Q: What surface does this nanobody cover on its target, a polymerase nucleotidyl transferase domain-containing protein from Candidatus Viridilinea mediisalina?
Target: MNTYPPIVANALDTLSLFCREWGIIEVALFGSVLRDDFHAASDIDLLVRFHDDVDYSLFDLVRMGDQLEAIFGRHVDIIDRKALEQSANPIRRNSIFDSAEVIYAER
Starting nanobody: QVQLQESGGGLVQPGGSLTLSCAASGYRGRFPEMGWFRQAPGKENEGVAAIDTGDGETTYADSVKGRFTISRDNAKDTVYLRMNSLKPEDTAIYYCASLPLVGVEVPLKIYWGQGTQVTVSS

Folding the sequences together gives this model.
């Protein structure tokens, strides 16, 4: 049984459509949404893997963020998984990867 | 700590010109892409112009093509937006935004400036 907050569980179908539009192959949750301190004003943190053929711009990333805010009803932070894999801060990188929970994956 | 600081906003008559500047600081590498967004009262945030710091490729919103020019000075870590033929519809707060370089020790998300007001009024 998923233990996600209802705001995430209710968004999964719409999130799937969003991911197909943008060429996203995997989305994982991390951060406060997975902890007991998550509340109505908390942001949602998403770790996103794009298909290798996707070349997004600054304009695209801002539009994705706006669409995700509409989906989840609150501010959503997007972190590109490839960018995180290249991070020189292994403590933060490993912490996010170890705690992340996949909520969408392309078959 | 990465910071983006806009300047150059102000009051101008229709048909006039302004140049906005966005200086980046607190980052040791170059930003891969920088750009300008704007928000008018009661309207949604709109992308205006963007420039890739590597190859210099530019993108413009249709509403500003031919009137606005984005450019960069990599030695100063500064991006400029030259705005010509200004219209009342261009009235907005203009925000600088940037993506960080991949693999550098900075947050892996969009950095935003505080905004600079541009007012076009007769």
């Amino acid at each position: 049984m998923n233990t996600y907050p209802p705001i995430v569980a209710n968004a999964l179908d719409t999130l799937s459509l969003f991911c197909r539009e943008w060429g996203i192959i995997e989305v994982a949750l991390f951060g406060s949404v997975l902890r007991d301190d998550f509340h109505a004003a908390s942001d949602i943190d998403l770790l996103v893997r794009f298909h290798d053929d996707v070349d997004y711009s600054l304009f695209d990333l801002v539009r994705m963020g706006d669409q995700l805010e509409a989906i989840f009803g609150r501010h959503v932070d997007i972190i590109d998984r490839k960018a995180l894999e290249q991070s020189a801060n292994p403590i933060r990188r490993n912490s996010i990867f170890d705690s992340a929970e996949v909520i969408y994956a392309e078959r | 700590q990465v910071q983006l600081q806009e300047s150059g906003g102000g009051l101008v008559q229709p048909g006039g010109s302004l140049t906005l500047s966005c200086a980046a600081s607190g980052y040791r590498g170059r930003f891969p892409e920088m750009g300008w967004f704007r928000q008018a009262p009661g309207k949604e945030n709109e992308g205006v112009a963007a420039i890739d710091t590597g190859d210099g490729e530019t993108t413009y919103a249709d509403s500003v093509k031919g009137r606005f020019t984005i450019s960069r000075d990599n030695a100063k870590d500064t991006v400029y937006l030259r705005m010509n033929s200004l219209k009342p519809e261009d009235t907005a707060i203009y925000y600088c935004a940037s993506l960080p370089l991949v693999g550098v020790e900075v947050p892996l998300k969009i950095y935003w400036g505080q905004g600079t007001q541009v007012t076009v009024s007769s």

A: Mainly a hydrophobic helical patch: the target's L58, F59, L61 and V62. Binder residues F37, A50, T59, L99, I110 and W112 lie against it, while E33 hydrogen-bonds to the L58 backbone. Numbering is sequential along each chain, not by an antibody scheme. Every structure here, and every gain, loss or tie, is computed rather than measured.

Q: The first trial is L99F+K109P, in the binder's CDR3. L99 rests on the target's L61, and K109 has no steady contact. What happens?

A: Predicted binding is greatly reduced, and no reliable pose emerges. The ring may crowd L61, or proline may distort the loop.

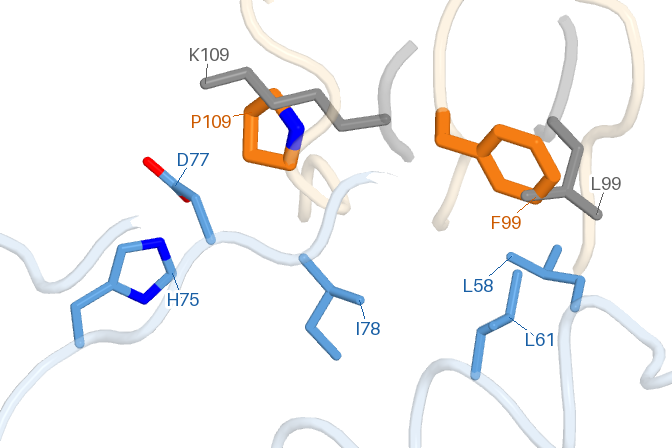
L99F+K109P near target L58, L61 and D77, with old side chains gray, new ones orange and target residues blue. Here and below, any dashes link polar atoms that lie close in one sampled model; the text follows the consensus of the predictions, so the two can differ.

Q: What about G35V, in CDR1, where glycine grazes the target's L58?

A: The predicted effect is strongly negative. The model cannot place the binder with confidence, perhaps because valine takes up space that L58 needs.

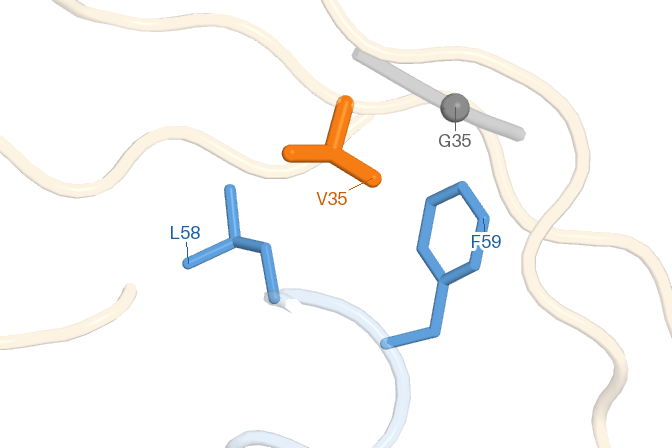
G35V beside target L58 and F59.

Q: Next is T59Q+L108M. The binder's T59, in CDR2, lies against target F59, and L108, in CDR3, brushes I78, I79 and A83.

A: Predicted binding is essentially unchanged. Q59 keeps F59 and hydrogen-bonds to target S57. M108 meets L61, I78 and D80 and pairs backbones with I78, but the binder's V102 leaves A83. Gains and losses may cancel, and the starting sequence remains the working design.

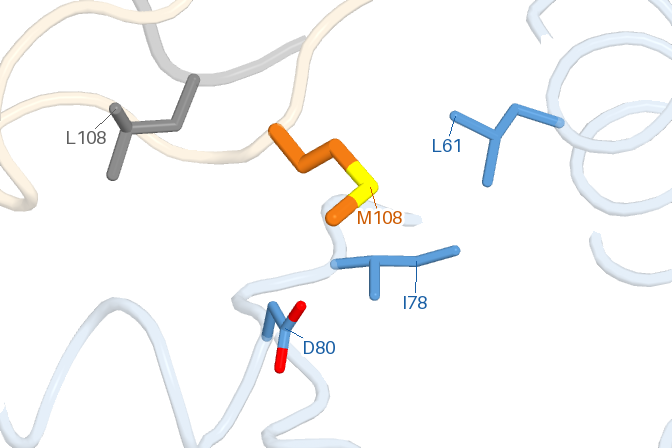
L108M near target L61, I78 and D80, with the old binder laid onto the new pose.

Q: And E105K+I110V, both in CDR3? E105 has no steady partner, while I110 covers target L58, L61 and V62.

A: It comes out behind in the prediction. K105 finds no partner either, V110 keeps the same neighbors, and the binder's K109 gains target D77. These contacts don't explain the decline.

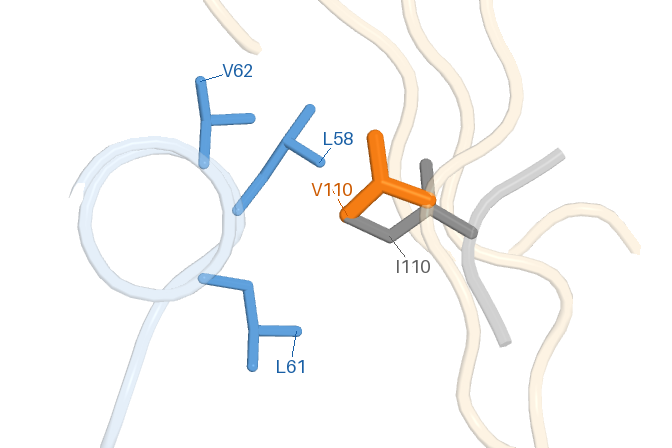
I110V against target L58, L61 and V62.

Q: How does V104G fare? This CDR3 valine makes no lasting target contact.

A: Predicted binding is improved, and this becomes the working design. G104 lightly touches target I79, D80, A83 and L84. The binder's V102 loses A83, but E105 now hydrogen-bonds to S87 and lies against N89. Glycine probably lets the loop settle closer through its small size or backbone freedom.

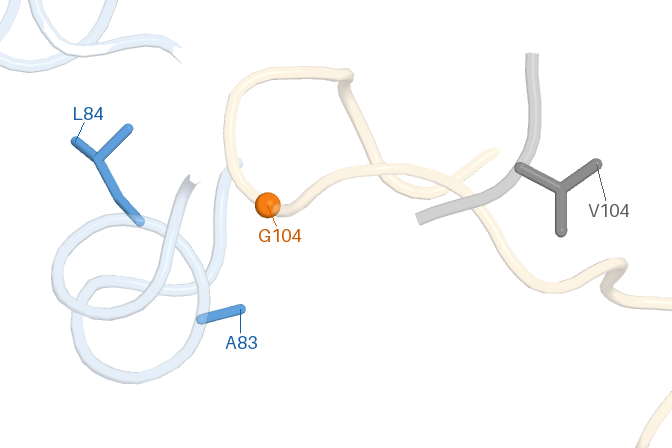
V104G near target A83 and L84, with the old binder laid onto the new pose.

Q: Then G35E+P107T. G35 still skims target L58, and P107, in CDR3, rests on D77 and I79.

A: This is expected to be a much weaker binder, with no dependable pose. A carboxylate beside a leucine could be costly, though the proline replacement may also contribute.

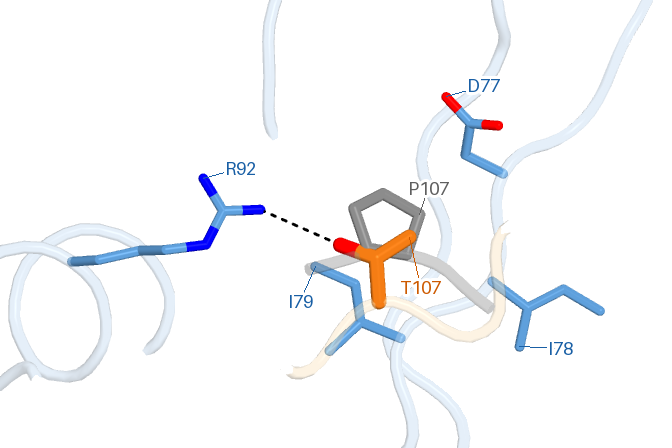
P107T near target D77, I78, I79 and R92.

Q: What does G35H do alone, at that same light contact with L58?

A: It falls far behind in the prediction, again without a trustworthy pose. Histidine and valine differ chemically, so their similar results suggest a lack of room.

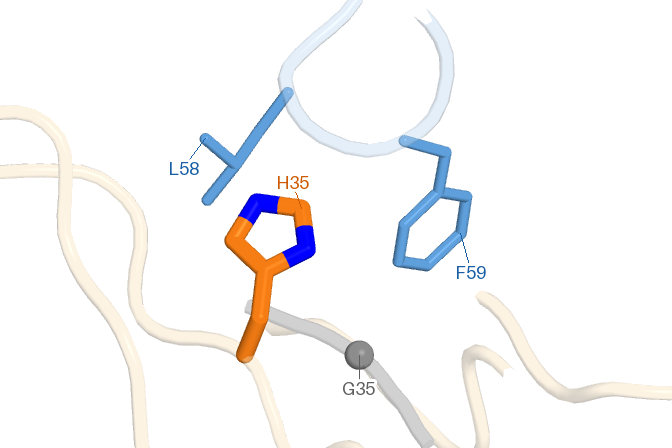
G35H beside target L58 and F59.

Q: Consider G104V+E105S. G104 skims target I79, D80, A83 and L84, while E105 hydrogen-bonds to S87 and contacts N89 and R92.

A: Predicted binding is reduced. V104 has no steady contact, and S105 only brushes the glutamate's partners. The binder's P107 loses D77, and L108 loses Y56. Restoring valine plausibly lifts the loop away, although serine's shorter reach could matter too.

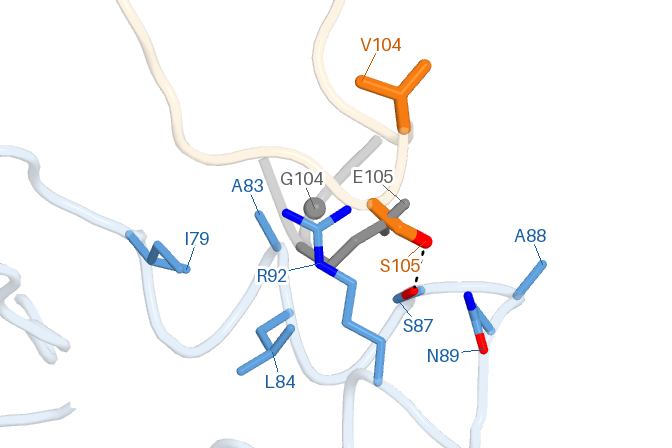
G104V+E105S near target A83, L84, S87, N89 and R92.

Q: And E33W+G104I? E33, in CDR1, touches target L58 and bonds to its backbone; G104 has those same light contacts.

A: The predicted effect is negative. W33 lies against S57 and L58 without the hydrogen bond, and I104 just grazes S87. P107 loses target I79, and L108 loses Y56. Either the missing bond or bulk in the loop could be responsible.

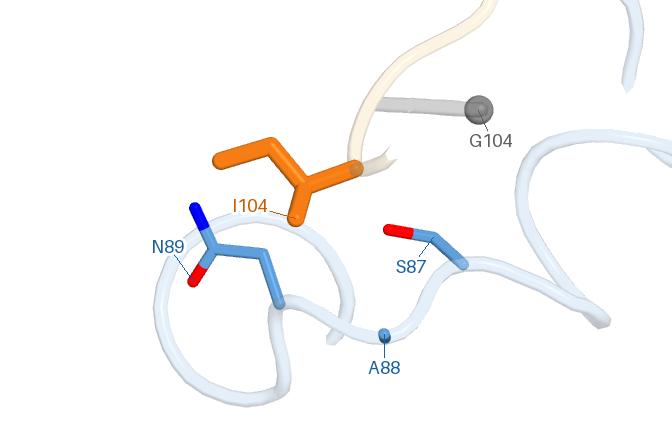
G104I near target S87, A88 and N89, with the old binder laid onto the new pose.

Q: Next, A97R+P107N. A97, at the base of CDR3, brushes target L58, and P107 sits on D77 and I79.

A: Predicted binding is sharply reduced, and the binder's placement is uncertain. A long, charged arginine seems ill suited to the space beside L58, but its effect cannot be separated from the asparagine's.

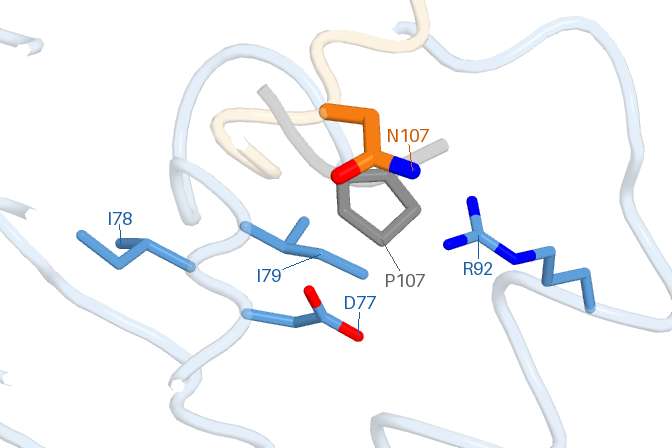
P107N near target D77, I78, I79 and R92.

Q: What of G35R+S98N+L99V+I110G? G35 and CDR3's S98 graze target L58, L99 contacts L61, and I110 covers L58, L61 and V62.

A: The prediction puts it far behind, with no credible pose. It probably both crowds position 35 and strips hydrophobic cover from the helix.

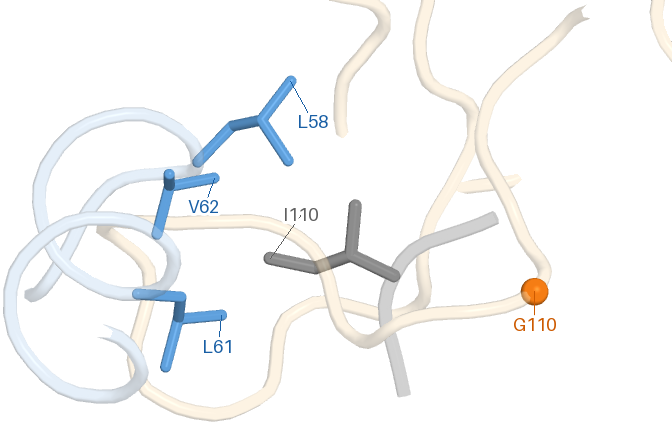
I110G near target L58, L61 and V62, with the variant laid onto the earlier design's pose.

Q: Now P32K+V106G+P107S+L108I. P32, in CDR1, has no steady contact. In CDR3, V106 brushes target I79, P107 rests on D77 and I79, and L108 touches Y56 and pairs backbones with I78.

A: This is expected to be a stronger binder and becomes the working design. K32 forms a salt bridge with target D55. G106 pairs backbones with D80, S107 only skims I78 and I79, and I108 keeps the I78 bond while nestling against L61, I78 and D80. E105 gives up S87 and N89, but the backbones of G104 and E105 bond to S87 and R92, respectively. Charge pairing and a closer fit along the target's strand may both help, though no replacement is isolated.

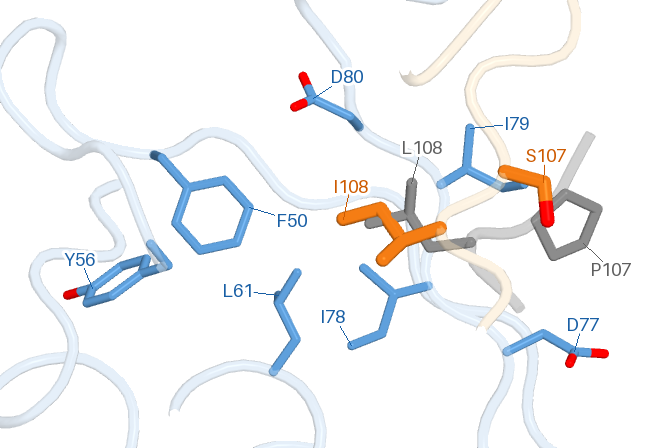
P107S+L108I near target Y56, L61, I78, I79 and D80.

Q: How about E105T+I110V? E105 bonds to target R92 through its backbone, and I110 lies on L58, L61 and V62.

A: The predicted effect is positive, so both enter the working design. T105 keeps the backbone bond, which needs no glutamate side chain. V110 retains L58 and V62 but loses L61, and the binder's L99 gains Y56, perhaps through subtle repacking. I110V also appeared in a pair that fell behind, so its partner or the reshaped loop may make the difference.

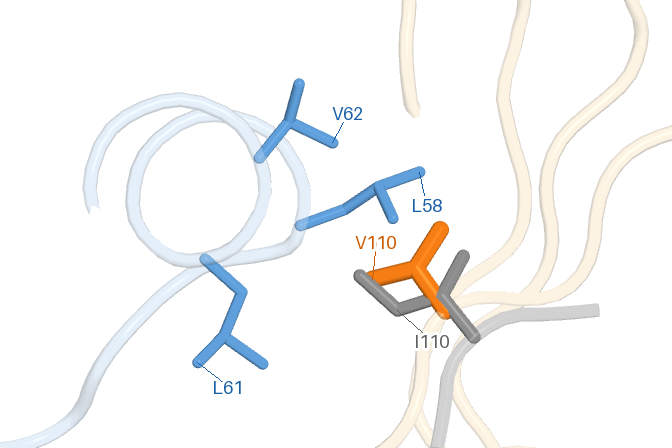
I110V beside target L58, L61 and V62.

Q: And R30S+D52L, in CDR1 and CDR2? Neither original residue steadily touches the target.

A: Predicted binding stays about level. Neither new residue makes steady contact, which probably explains the tie, and the pair is not kept.

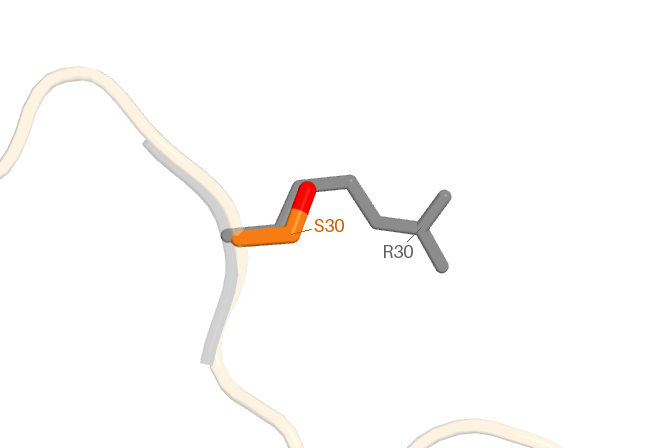
R30S, with no target residue close enough to be drawn.

Q: Take E33I+L99F+T105D+G106K. E33 contacts target S57 and bonds to the L58 backbone, and L99 touches Y56, L58 and L61. The backbones of T105 and G106 bond to R92 and D80.

A: The predicted effect is heavily negative, leaving no reliable pose. Isoleucine cannot make E33's side-chain bond, phenylalanine may crowd the helix, and lysine may hinder the loop's close approach. Which matters most is unresolved.

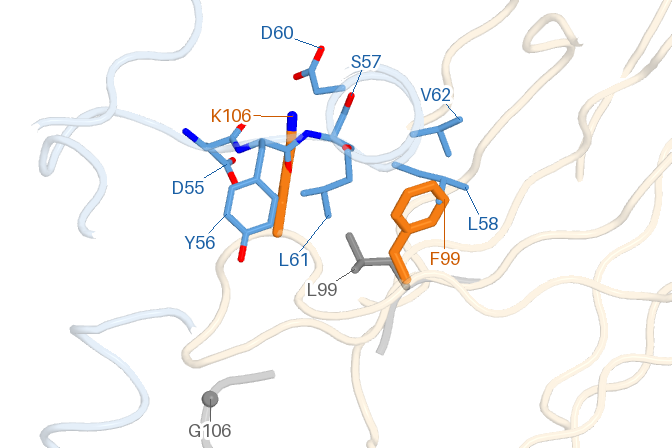
L99F+G106K near target Y56, L58 and L61, with the variant laid onto the earlier design's pose.

Q: What about G54A+T105S+S107R+I108L? G54, in CDR2, has no steady contact, T105's backbone bonds to target R92, and S107 skims I78 and I79. I108 touches F50, Y56, L61, I78 and D80 and pairs backbones with I78.

A: Predicted binding is effectively unchanged, so the working design stands. R107 forms a salt bridge with D77 and rests on I79. A54 remains out of contact, while S105 and L108 preserve their predecessors' contacts. An exposed salt bridge may add little, since water competes for both charges.

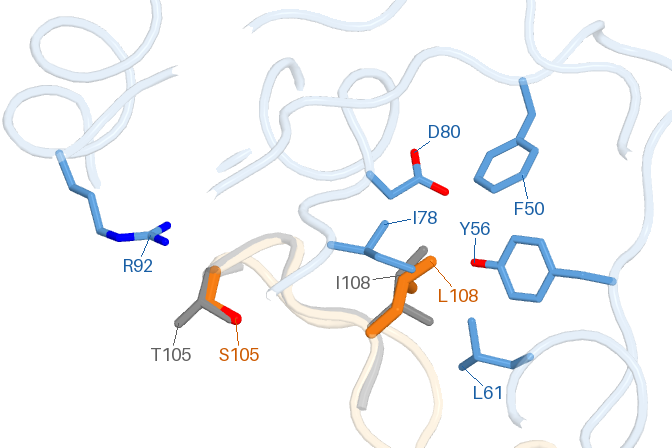
T105S+I108L near target F50, Y56, L61, I78, D80 and R92.

Q: Which design is best overall?

A: The one carrying P32K+V104G+E105T+V106G+P107S+L108I+I110V. It is expected to be a much stronger binder than the start, and its interface is modelled with confidence.
Its sequence: QVQLQESGGGLVQPGGSLTLSCAASGYRGRFKEMGWFRQAPGKENEGVAAIDTGDGETTYADSVKGRFTISRDNAKDTVYLRMNSLKPEDTAIYYCASLPLVGGTGSIKVYWGQGTQVTVSS

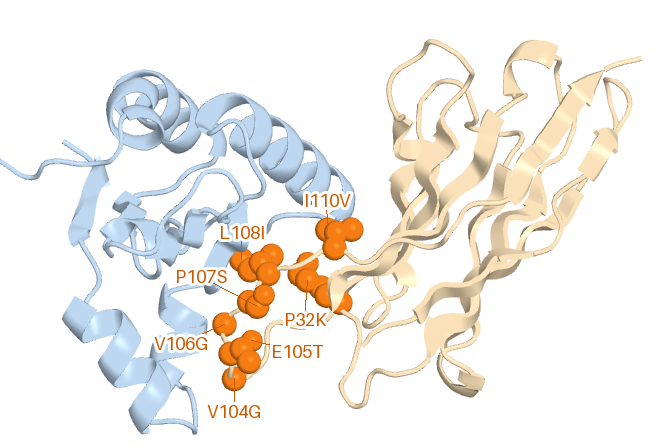
The final complex, with the target pale blue, the binder pale orange and side chains that differ from the start as orange spheres.

Q: What does this target want from a binder?

A: The predictions favor hydrophobic cover for the target's L58, F59, L61 and V62, supplied by binder F37, A50, L99, V110 and W112, with help from T59. Leucine or isoleucine at 108 extends that cover to target F50, Y56 and I78. At the rim, the favored design has K32 pairing with target D55 and E33 bonding to the L58 backbone.

They also favor a close-lying CDR3 whose backbone at 104, 105, 106 and 108 bonds to target S87, R92, D80 and I78, respectively. Glycine at 104 is the only gain shown in isolation; the best design adds glycine at 106 and a small polar residue at 105.

The clearest thing to avoid is a side chain at binder position 35. Branched residues at 104, arginine at 97, phenylalanine at 99, glycine at 110 and replacements of E33 also look unfavorable, though that evidence comes largely from combinations.